The target is a Bacterial toxin 35 domain-containing protein from Bacillota.

Target sequence: MEVKKSNHHWEKLVPDKNWGKIKEMIIDVVQNGADIPYKSVSSRVKMVNGYLVQVTYKKLPDGTIRISDAWVK

Starting nanobody, numbered sequentially along the chain: QVQLQESGGGLVQAGGSLRLSCAVSGSLSSITYLGWYRQAPGKQREFVASISRSGYTKYRDSVKGRFTISRDNAKNTVYLQMNSLKPEDTAVYYCNATELDLQNWEIKGNYWGQGTQVTVSS

Predicted structure:
């Protein structure tokens, strides 16, 4: 899980990089965002406080969603 | 498997109150958060309030102090008490139950009700 990398720009939305808030934003994007084409993986985007947040994920055979990456655009 | 059914929506004048209920069928034992979201026409669905398994609550800033989320585990029901309603609160309100595995970055379950309309007239 690479969401903490500096090139993911979380400081734009969460200046103190509070990990709990970042997780909540990522979950919200998966639950309530719009599907978007991205490489060969499943992805969603949502506008969060003026910035687009993108999340990539895999849907497992049992229906579980496994989040793979997320960043602020 | 979890099913959710909302009730308690309706038409109310500004300044009034409504209490929404969400009956949950199935076990709550695996559910991480129960919550309420709302969606007005042409807008993104937005978070309103949530309550964790341990009872911690969170609220959208614009409803804090006016809305109260609570749960009754014996009745498998979650409530949203809405006071001091404003026309801006007009939306379809959805109950949500989410099962998370936060250590593994997984959403194990994500369950939505059918929604209940709340209309606040000026």
């Amino acid at each position: 899980m690479e969401v903490k990398k500096s090139n993911h720009h979380w400081e734009k939305l969460v200046p103190d990089k509070n990990w709990g808030k970042i997780k909540e934003m990522i979950i919200d994007v998966v639950q309530n965002g719009a599907d978007i084409p991205y490489k060969s993986v499943s992805s969603r985007v949502k506008m969060v406080n003026g910035y687009l947040v993108q999340v990539t994920y895999k849907k497992l055979p049992d229906g579980t969603i496994r989040i793979s990456d997320a960043w602020v655009k | 498997q979890v099913q959710l059914q909302e009730s308690g929506g309706g038409l109310v004048q500004a300044g009034g109150s409504l209490r929404l209920s969400c009956a949950v069928s199935g076990s709550l034992s695996s559910i991480t958060y129960l919550g309420w979201y709302r969606q007005a026409p042409g807008k993104q669905r937005e978070f309103v309030a949530s309550i964790s398994r341990s009872g911690y609550t969170k609220y959208r800033d614009s409803v804090k102090g006016r809305f109260t989320i609570s749960r009754d585990n014996a009745k498998n029901t979650v409530y949203l008490q809405m006071n001091s309603l404003k026309p801006e609160d007009t939306a379809v309100y959805y109950c949500n139950a989410t099962e998370l595995d936060l250590q593994n970055w997984e959403i194990k379950g994500n369950y939505w009700g059918q929604g209940t309309q709340v209309t606040v007239s000026s």

All structures and binding effects described here come from computation rather than experiment.

The first step makes four changes in the binder's CDR3 loop: Leu100 to Met, Trp105 to Leu, Ile107 to Val and Lys108 to Leu. Leu100 rests on target Ile27, and Lys108 on target Thr64. Trp105 and Ile107 cover a largely nonpolar target surface, including Trp19, Ile26 and Val30, while their backbones hydrogen-bond to target Ile67 and Ile65. Predicted affinity falls sharply. No reliable binding pose emerges, so the loss cannot be traced to any one contact.

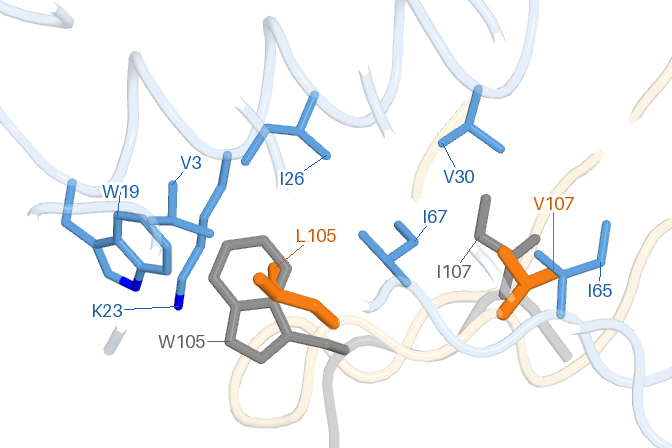
Trp105 to Leu and Ile107 to Val, with old side chains gray, new ones orange, and target residues including Trp19, Val30 and Ile67 blue. Dashes in these pictures mark polar contacts in a single prediction; a bond that most other predictions lack is treated as absent in the text.

Again from the starting design, the next step changes Leu102 to Ile, Ile107 to Thr, Lys108 to Ser and Asn110 to Gln. Leu102 grazes target Lys23, Ile107 sits against target Ile27 and Val30, Lys108 meets target Thr64, and Asn110 hydrogen-bonds to target Gln31. The modelled interaction gets much weaker, and the binder cannot be placed with confidence. Polar threonine may suit the nonpolar patch poorly, although its effect is not isolated.

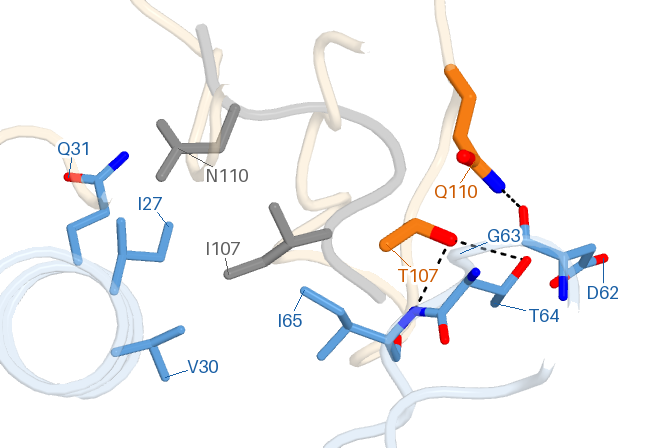
Ile107 to Thr and Asn110 to Gln, near target Ile27, Val30 and Gln31.

Binder Leu100, which lies against Ile27 on a target helix, is then changed to Phe alone. Predicted affinity decreases. The ring reaches target Lys23 as well as Ile27, but despite some gains elsewhere, binder Ile107 loses target Ile27 and binder Lys58 loses its salt bridge to target Glu24. The extra bulk probably disturbs the surrounding fit.

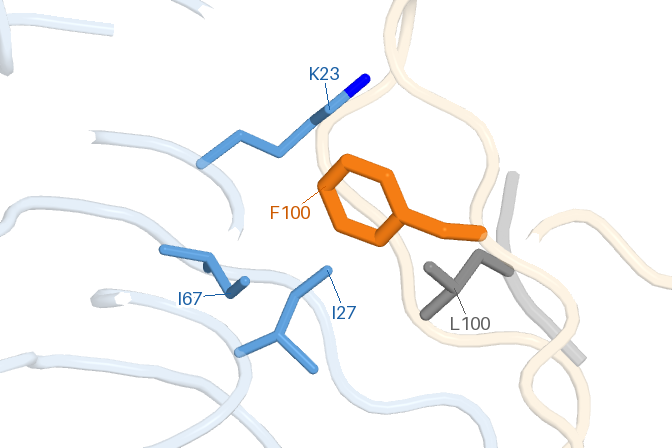
Leu100 to Phe, beside target Lys23, Ile27 and Ile67.

Another step combines Leu100 to Met, Leu102 to Arg, Ile107 to Leu and Lys108 to Pro, at positions that together touch target Lys23, Ile27, Val30, Thr64 and Ile65. The set is predicted to be very harmful and yields no dependable pose. Proline might distort the backbone where it pairs with the target strand, but this is conjecture.

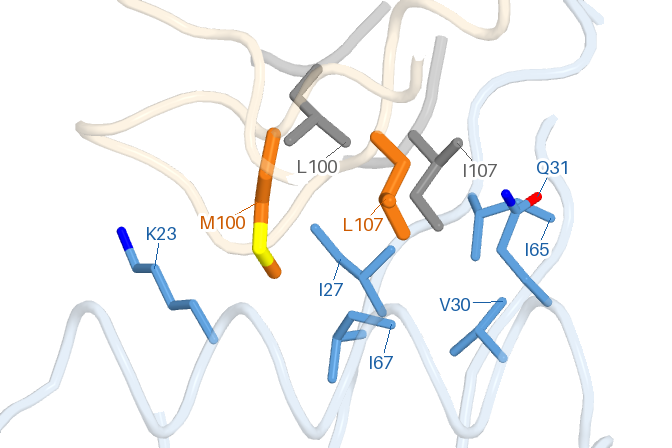
Ile107 to Leu and Leu100 to Met, with target Ile27, Val30 and Ile65.

The next step spans CDR2 and CDR3 with Ser54 to Gly, Lys58 to Thr, Leu100 to Ala and Trp105 to Leu. Ser54 has no stable partner, Lys58 pairs with target Glu24, Leu100 touches target Ile27, and Trp105 spreads over target Met1, Trp19, Lys23, Ile26 and Ile67. Predicted affinity rises, and all four changes are carried forward in the best design so far.

The binder shifts, and the backbone of Gly54 now hydrogen-bonds to target Glu24. Thr58 and Ala100 make only light contact, while Leu105 retains target Lys23 and Ile67, including the backbone bond. Binder Tyr33 settles onto target Glu24 and Ile27 as some framework contacts are lost. Smaller side chains may let the loops seat better on the helix, though no single change can take the credit.

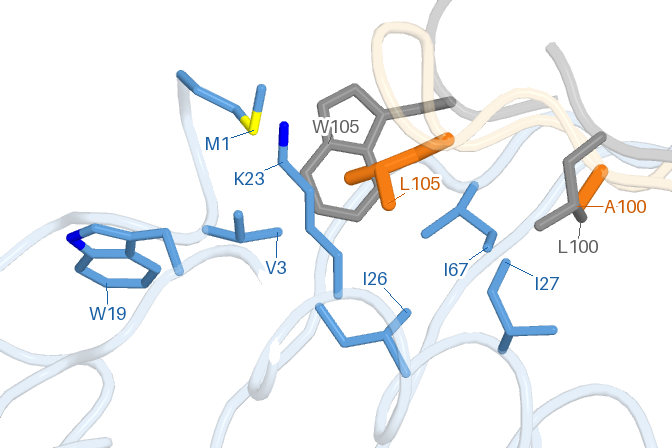
Trp105 to Leu and Leu100 to Ala, among target Trp19, Lys23, Ile27 and Ile67.

On this new background come Thr32 to Ile, Gly54 to Arg, Leu102 to Trp and Leu105 to Gly. Thr32, in CDR1, has no lasting contact, Gly54 bonds to target Glu24, and the leucines cover target Lys23, Ile27 and Ile67. A large fall in predicted affinity follows. In a shifted pose, Ile32 and Arg54 hold nothing, Trp102 adds target Met1 and Ile26, and Gly105 keeps only its backbone bond. Lost packing at 105 and lost hydrogen bonds to the helix plausibly outweigh the tryptophan's added surface.

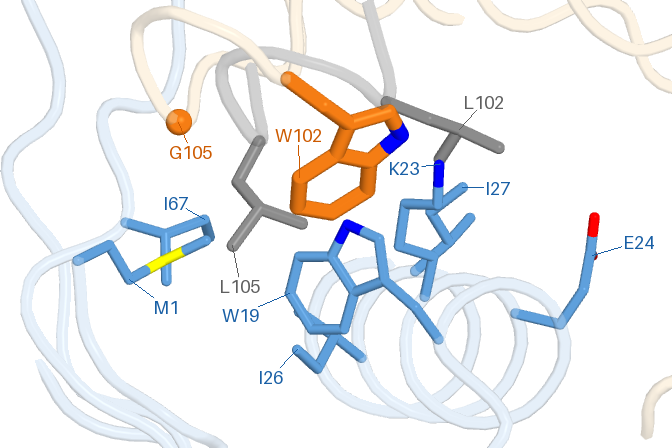
Leu102 to Trp and Leu105 to Gly, with target Met1, Lys23, Ile26 and Ile67.

The following step changes Arg53 to Glu, Tyr56 to Ser, Thr58 to Ser and Lys108 to Thr. Only Tyr56, lying on target Met25, is more than lightly engaged beforehand. The modelled interaction becomes far weaker. The pose moves, Glu53 and Ser56 find no steady partner, and binder Tyr33 and Ser52 lose their hydrogen bonds to target Glu24. Removing the ring and placing an acid near that glutamate could both contribute.

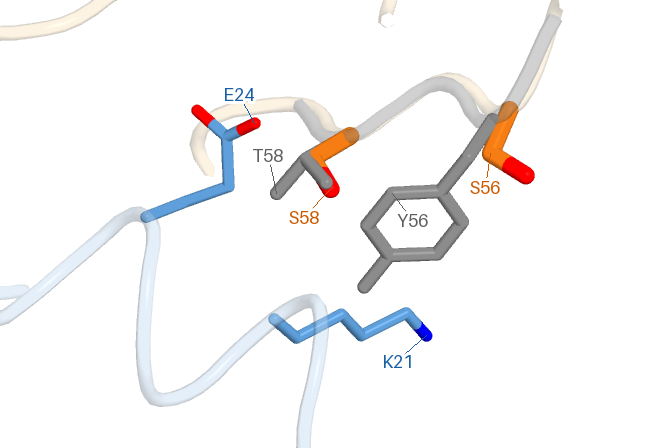
Tyr56 to Ser and Thr58 to Ser near target Lys21 and Glu24, with the earlier binder overlaid on the new pose.

Gly54 to Asp, Tyr56 to Gln, Gln103 to Met and Ile107 to Val are tried together. Gly54 and Tyr56 engage target Glu24 and Met25, Gln103 brushes target Met1 and Lys23, and Ile107 spans target Ile27, Val30 and Gln31. Predicted affinity falls. Asp54 and Gln56 disengage, Met103 stays peripheral, and Val107 keeps its backbone bond but packs only against target Ile27. Thinner coverage of the helix is a likely cause.

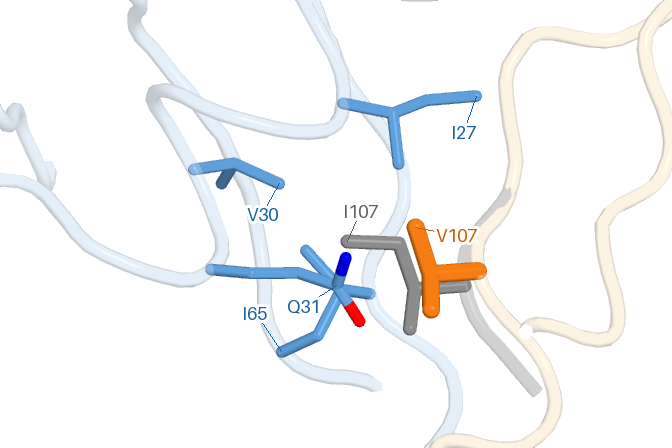
Ile107 to Val, facing target Ile27, Val30, Gln31 and Ile65.

A single change, Leu105 to Gly, removes the side chain lying against target Lys23 and Ile67. Predicted affinity decreases steeply, and no trustworthy pose remains. Glycine can still make backbone hydrogen bonds, so the side chain itself appears to matter, through nonpolar packing or by restraining the loop.

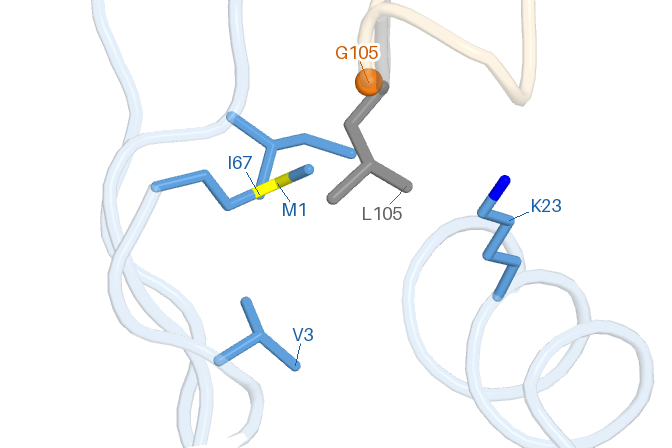
Leu105 to Gly, with target Met1, Val3, Lys23 and Ile67.

Next come Tyr33 to Leu, Ser52 to Asn, Thr58 to Arg and Ile107 to Leu. Tyr33 and Ser52 hydrogen-bond to target Glu24, Thr58 skims target Asp28 and Lys46, and Ile107 lies along the helix. This combination is predicted to be strongly harmful. Asn52 preserves its bond and Arg58 finds target Met25, but Leu33 cannot make the tyrosine's bond, and Leu107 leaves the helix for target Ile65. That move suggests that shape matters at 107 as well as hydrophobicity.

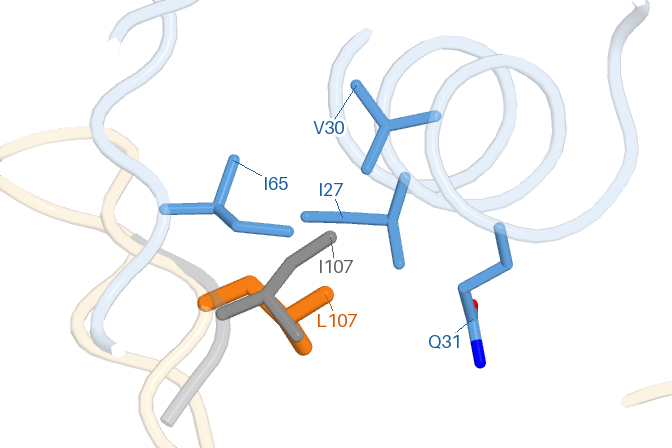
Ile107 to Leu, among target Ile27, Val30, Gln31 and Ile65.

A further step changes Tyr56 to Gln, Leu105 to Tyr, Ile107 to Arg and Asn110 to Gln, whose target partners include Met25, Ile67, Val30 and Gln31, respectively. The modelled interaction weakens greatly. The binder's placement becomes uncertain, leaving no contacts to interpret, although a charged arginine would be expected to fit poorly on the nonpolar patch.

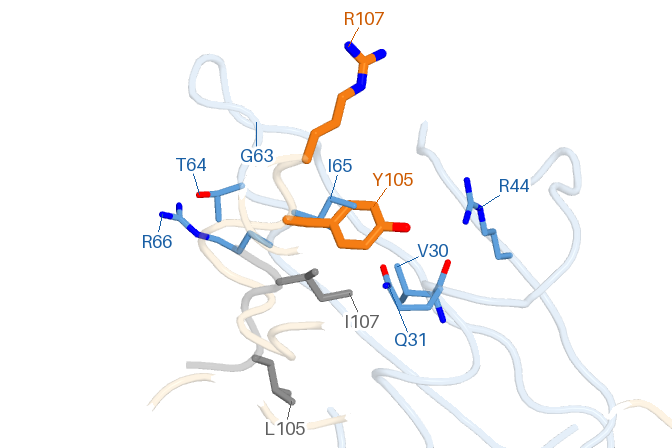
Leu105 to Tyr and Ile107 to Arg, overlaid on the earlier pose near target Val30, Arg44, Ile65 and Arg66.

Thr57 to Ile alters a CDR2 residue that has no persistent contact with the target. Predicted affinity increases, and the change joins the best design so far. Isoleucine makes no steady contact either, so the contacts do not explain the gain. An effect on the loop's own conformation is one possibility.

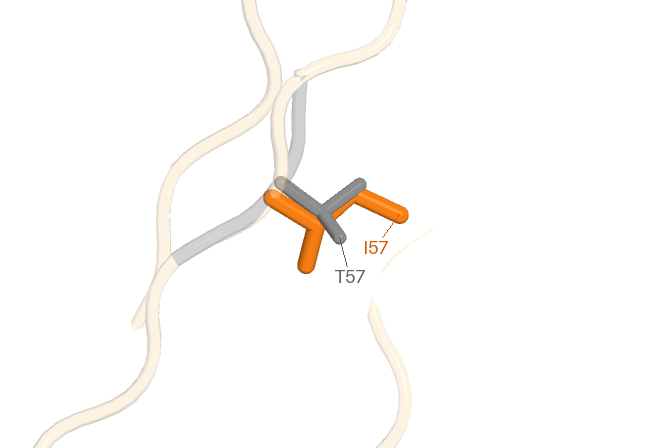
Thr57 to Ile, with no target residue near enough to be drawn.

With Ile57 in place, the next step makes Gly55 to Phe, Thr58 to Arg, Thr98 to Asn and Leu105 to Met. Gly55 and Thr58 touch the target only lightly, Thr98 bonds to target Gln31, and Leu105 contacts target Val3, Lys23 and Ile67. Predicted affinity falls a long way. Asn98 keeps the bond and Met105 still packs, but Arg58 pairs with target Asp28 while approaching the like charge of target Lys46. Phe55 finds no partner, and binder Tyr33 and Gly54 lose their bonds to target Glu24. Repulsion and a disturbed CDR2 may share the blame.

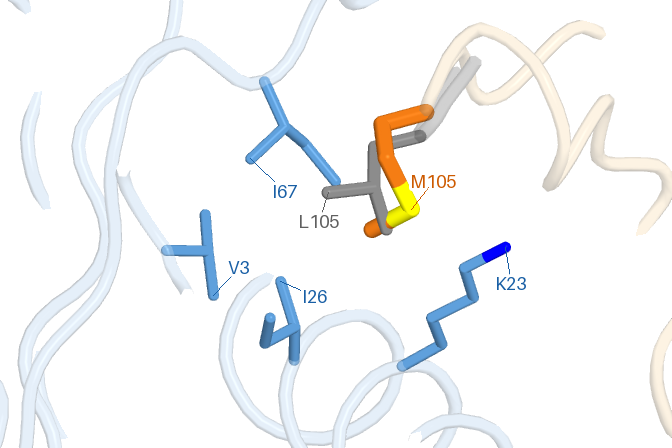
Leu105 to Met, beside target Val3, Lys23, Ile26 and Ile67.

Tyr33 to Phe removes the hydroxyl that bonds to the backbone of target Glu24, from a ring resting on target Glu24 and Ile27. The change is predicted to be harmless, but offers no clear gain and is not kept. The ring holds its packing and adds target Asp28, while binder Tyr56 and Thr58 gain hydrogen bonds. The hydroxyl therefore seems dispensable.

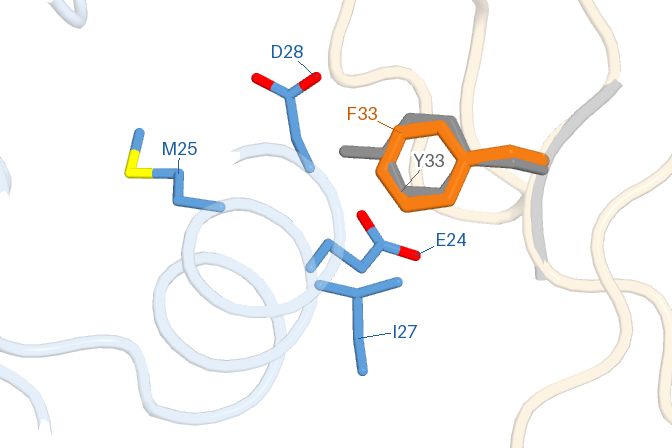
Tyr33 to Phe, against target Glu24, Met25, Ile27 and Asp28.

Tyr33 to Thr is then combined with Ser52 to Gly, Thr98 to Val and Gln103 to Glu. Tyr33 and Ser52 bond to target Glu24, Thr98 bonds to target Gln31, and Gln103 just reaches target Lys23. Predicted affinity is essentially unchanged, and the best design so far stands. Those hydrogen bonds disappear, but Val98 still rests on target Gln31, and the backbones of binder Arg53, Gly55 and Tyr56 now bond to target Glu24, which probably compensates.

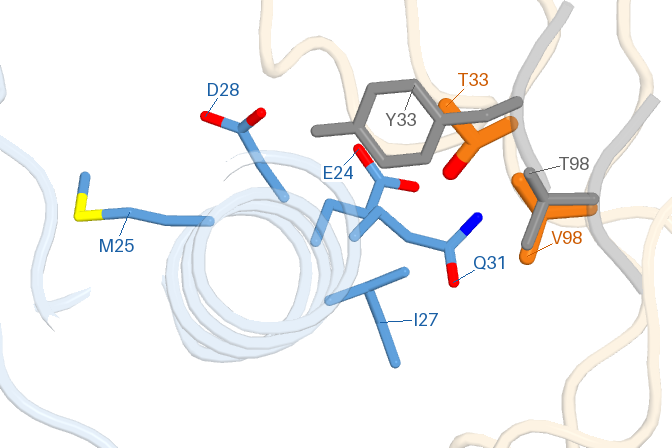
Tyr33 to Thr and Thr98 to Val, with target Glu24, Ile27 and Gln31.

Another step introduces Arg53 to Lys, Tyr56 to His, Glu106 to Tyr and Ile107 to Val. Arg53 grazes target Glu24, Tyr56 covers target Met25 and Asp28, Glu106 forms a salt bridge with target Arg66, and Ile107 sits on the helix. The modelled interaction gets much weaker. Lys53 and His56 disengage, Tyr106 packs without the salt bridge, and Val107 retains only its backbone bond. Losses in both loops probably add up.

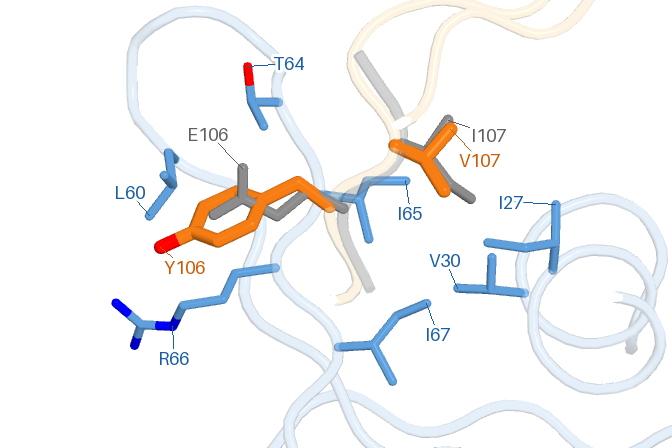
Ile107 to Val and Glu106 to Tyr, near target Ile27, Val30, Thr64 and Arg66.

Thr32 to His, Tyr33 to Asn, Thr58 to Leu and Asn110 to His are made together. The threonines have only glancing contacts, whereas Tyr33 and Asn110 bond to target Glu24 and Gln31. Predicted affinity decreases sharply. His32 and Asn33 now bond to target Glu24 and Gln31, Leu58 meets target Asp28, and His110 touches target Gln31 without a bond. Binder Ser52, Gly54 and Tyr56 all lose contacts, which the new ones apparently fail to replace.

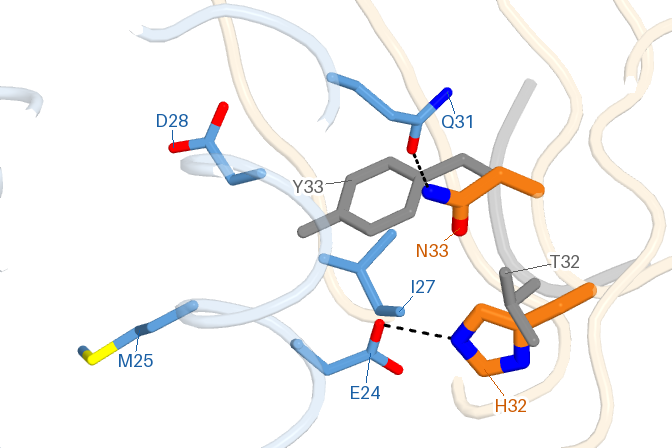
Tyr33 to Asn and Thr32 to His, with target Glu24, Asp28 and Gln31.

The best design overall carries Ser54 to Gly, Thr57 to Ile, Lys58 to Thr, Leu100 to Ala and Trp105 to Leu. Its predicted affinity is far above that of the start, and its interface is modelled with confidence.

Final sequence: QVQLQESGGGLVQAGGSLRLSCAVSGSLSSITYLGWYRQAPGKQREFVASISRGGYITYRDSVKGRFTISRDNAKNTVYLQMNSLKPEDTAVYYCNATEADLQNLEIKGNYWGQGTQVTVSS

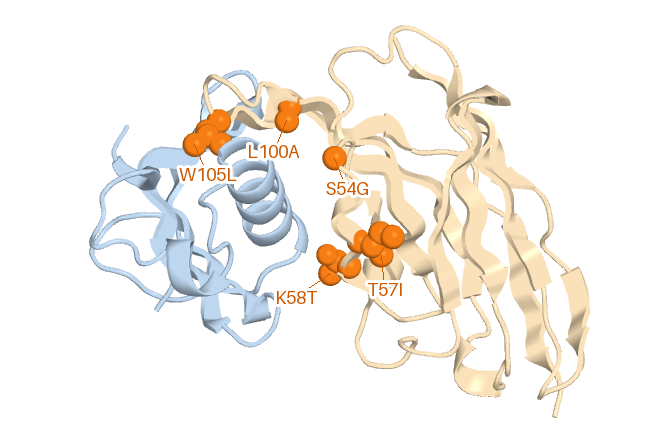
The whole final complex, with the target pale blue, the binder pale orange and the side chains that differ from the start as orange spheres.

The predictions favor a binder whose CDR3 backbone pairs with the target strand at Ile65 and Ile67 while nonpolar side chains cover the adjacent helix. Binder position 105 needs a hydrophobic side chain, with leucine sufficient and glycine strongly disfavored. Isoleucine appears preferred at 107, since predicted affinity falls in every step that replaces it, though always alongside other changes. Binder Leu102 adds packing, Glu106 complements target Arg66, and Asn110 bonds to target Gln31, but none is tested alone.

Along the helix, the predictions favor hydrogen bonds from CDR2 to target Glu24, through either side chains or backbone, with glycine at binder position 54 and tyrosine at 56 over target Met25. Isoleucine is favored at 57 despite making no steady contact, and the hydroxyls of binder Tyr33 and Thr98 appear replaceable. Phenylalanine at 100 is best avoided, as are, on the less direct evidence of combined changes, arginine at 58, charged residues at 54 and polar residues at 107.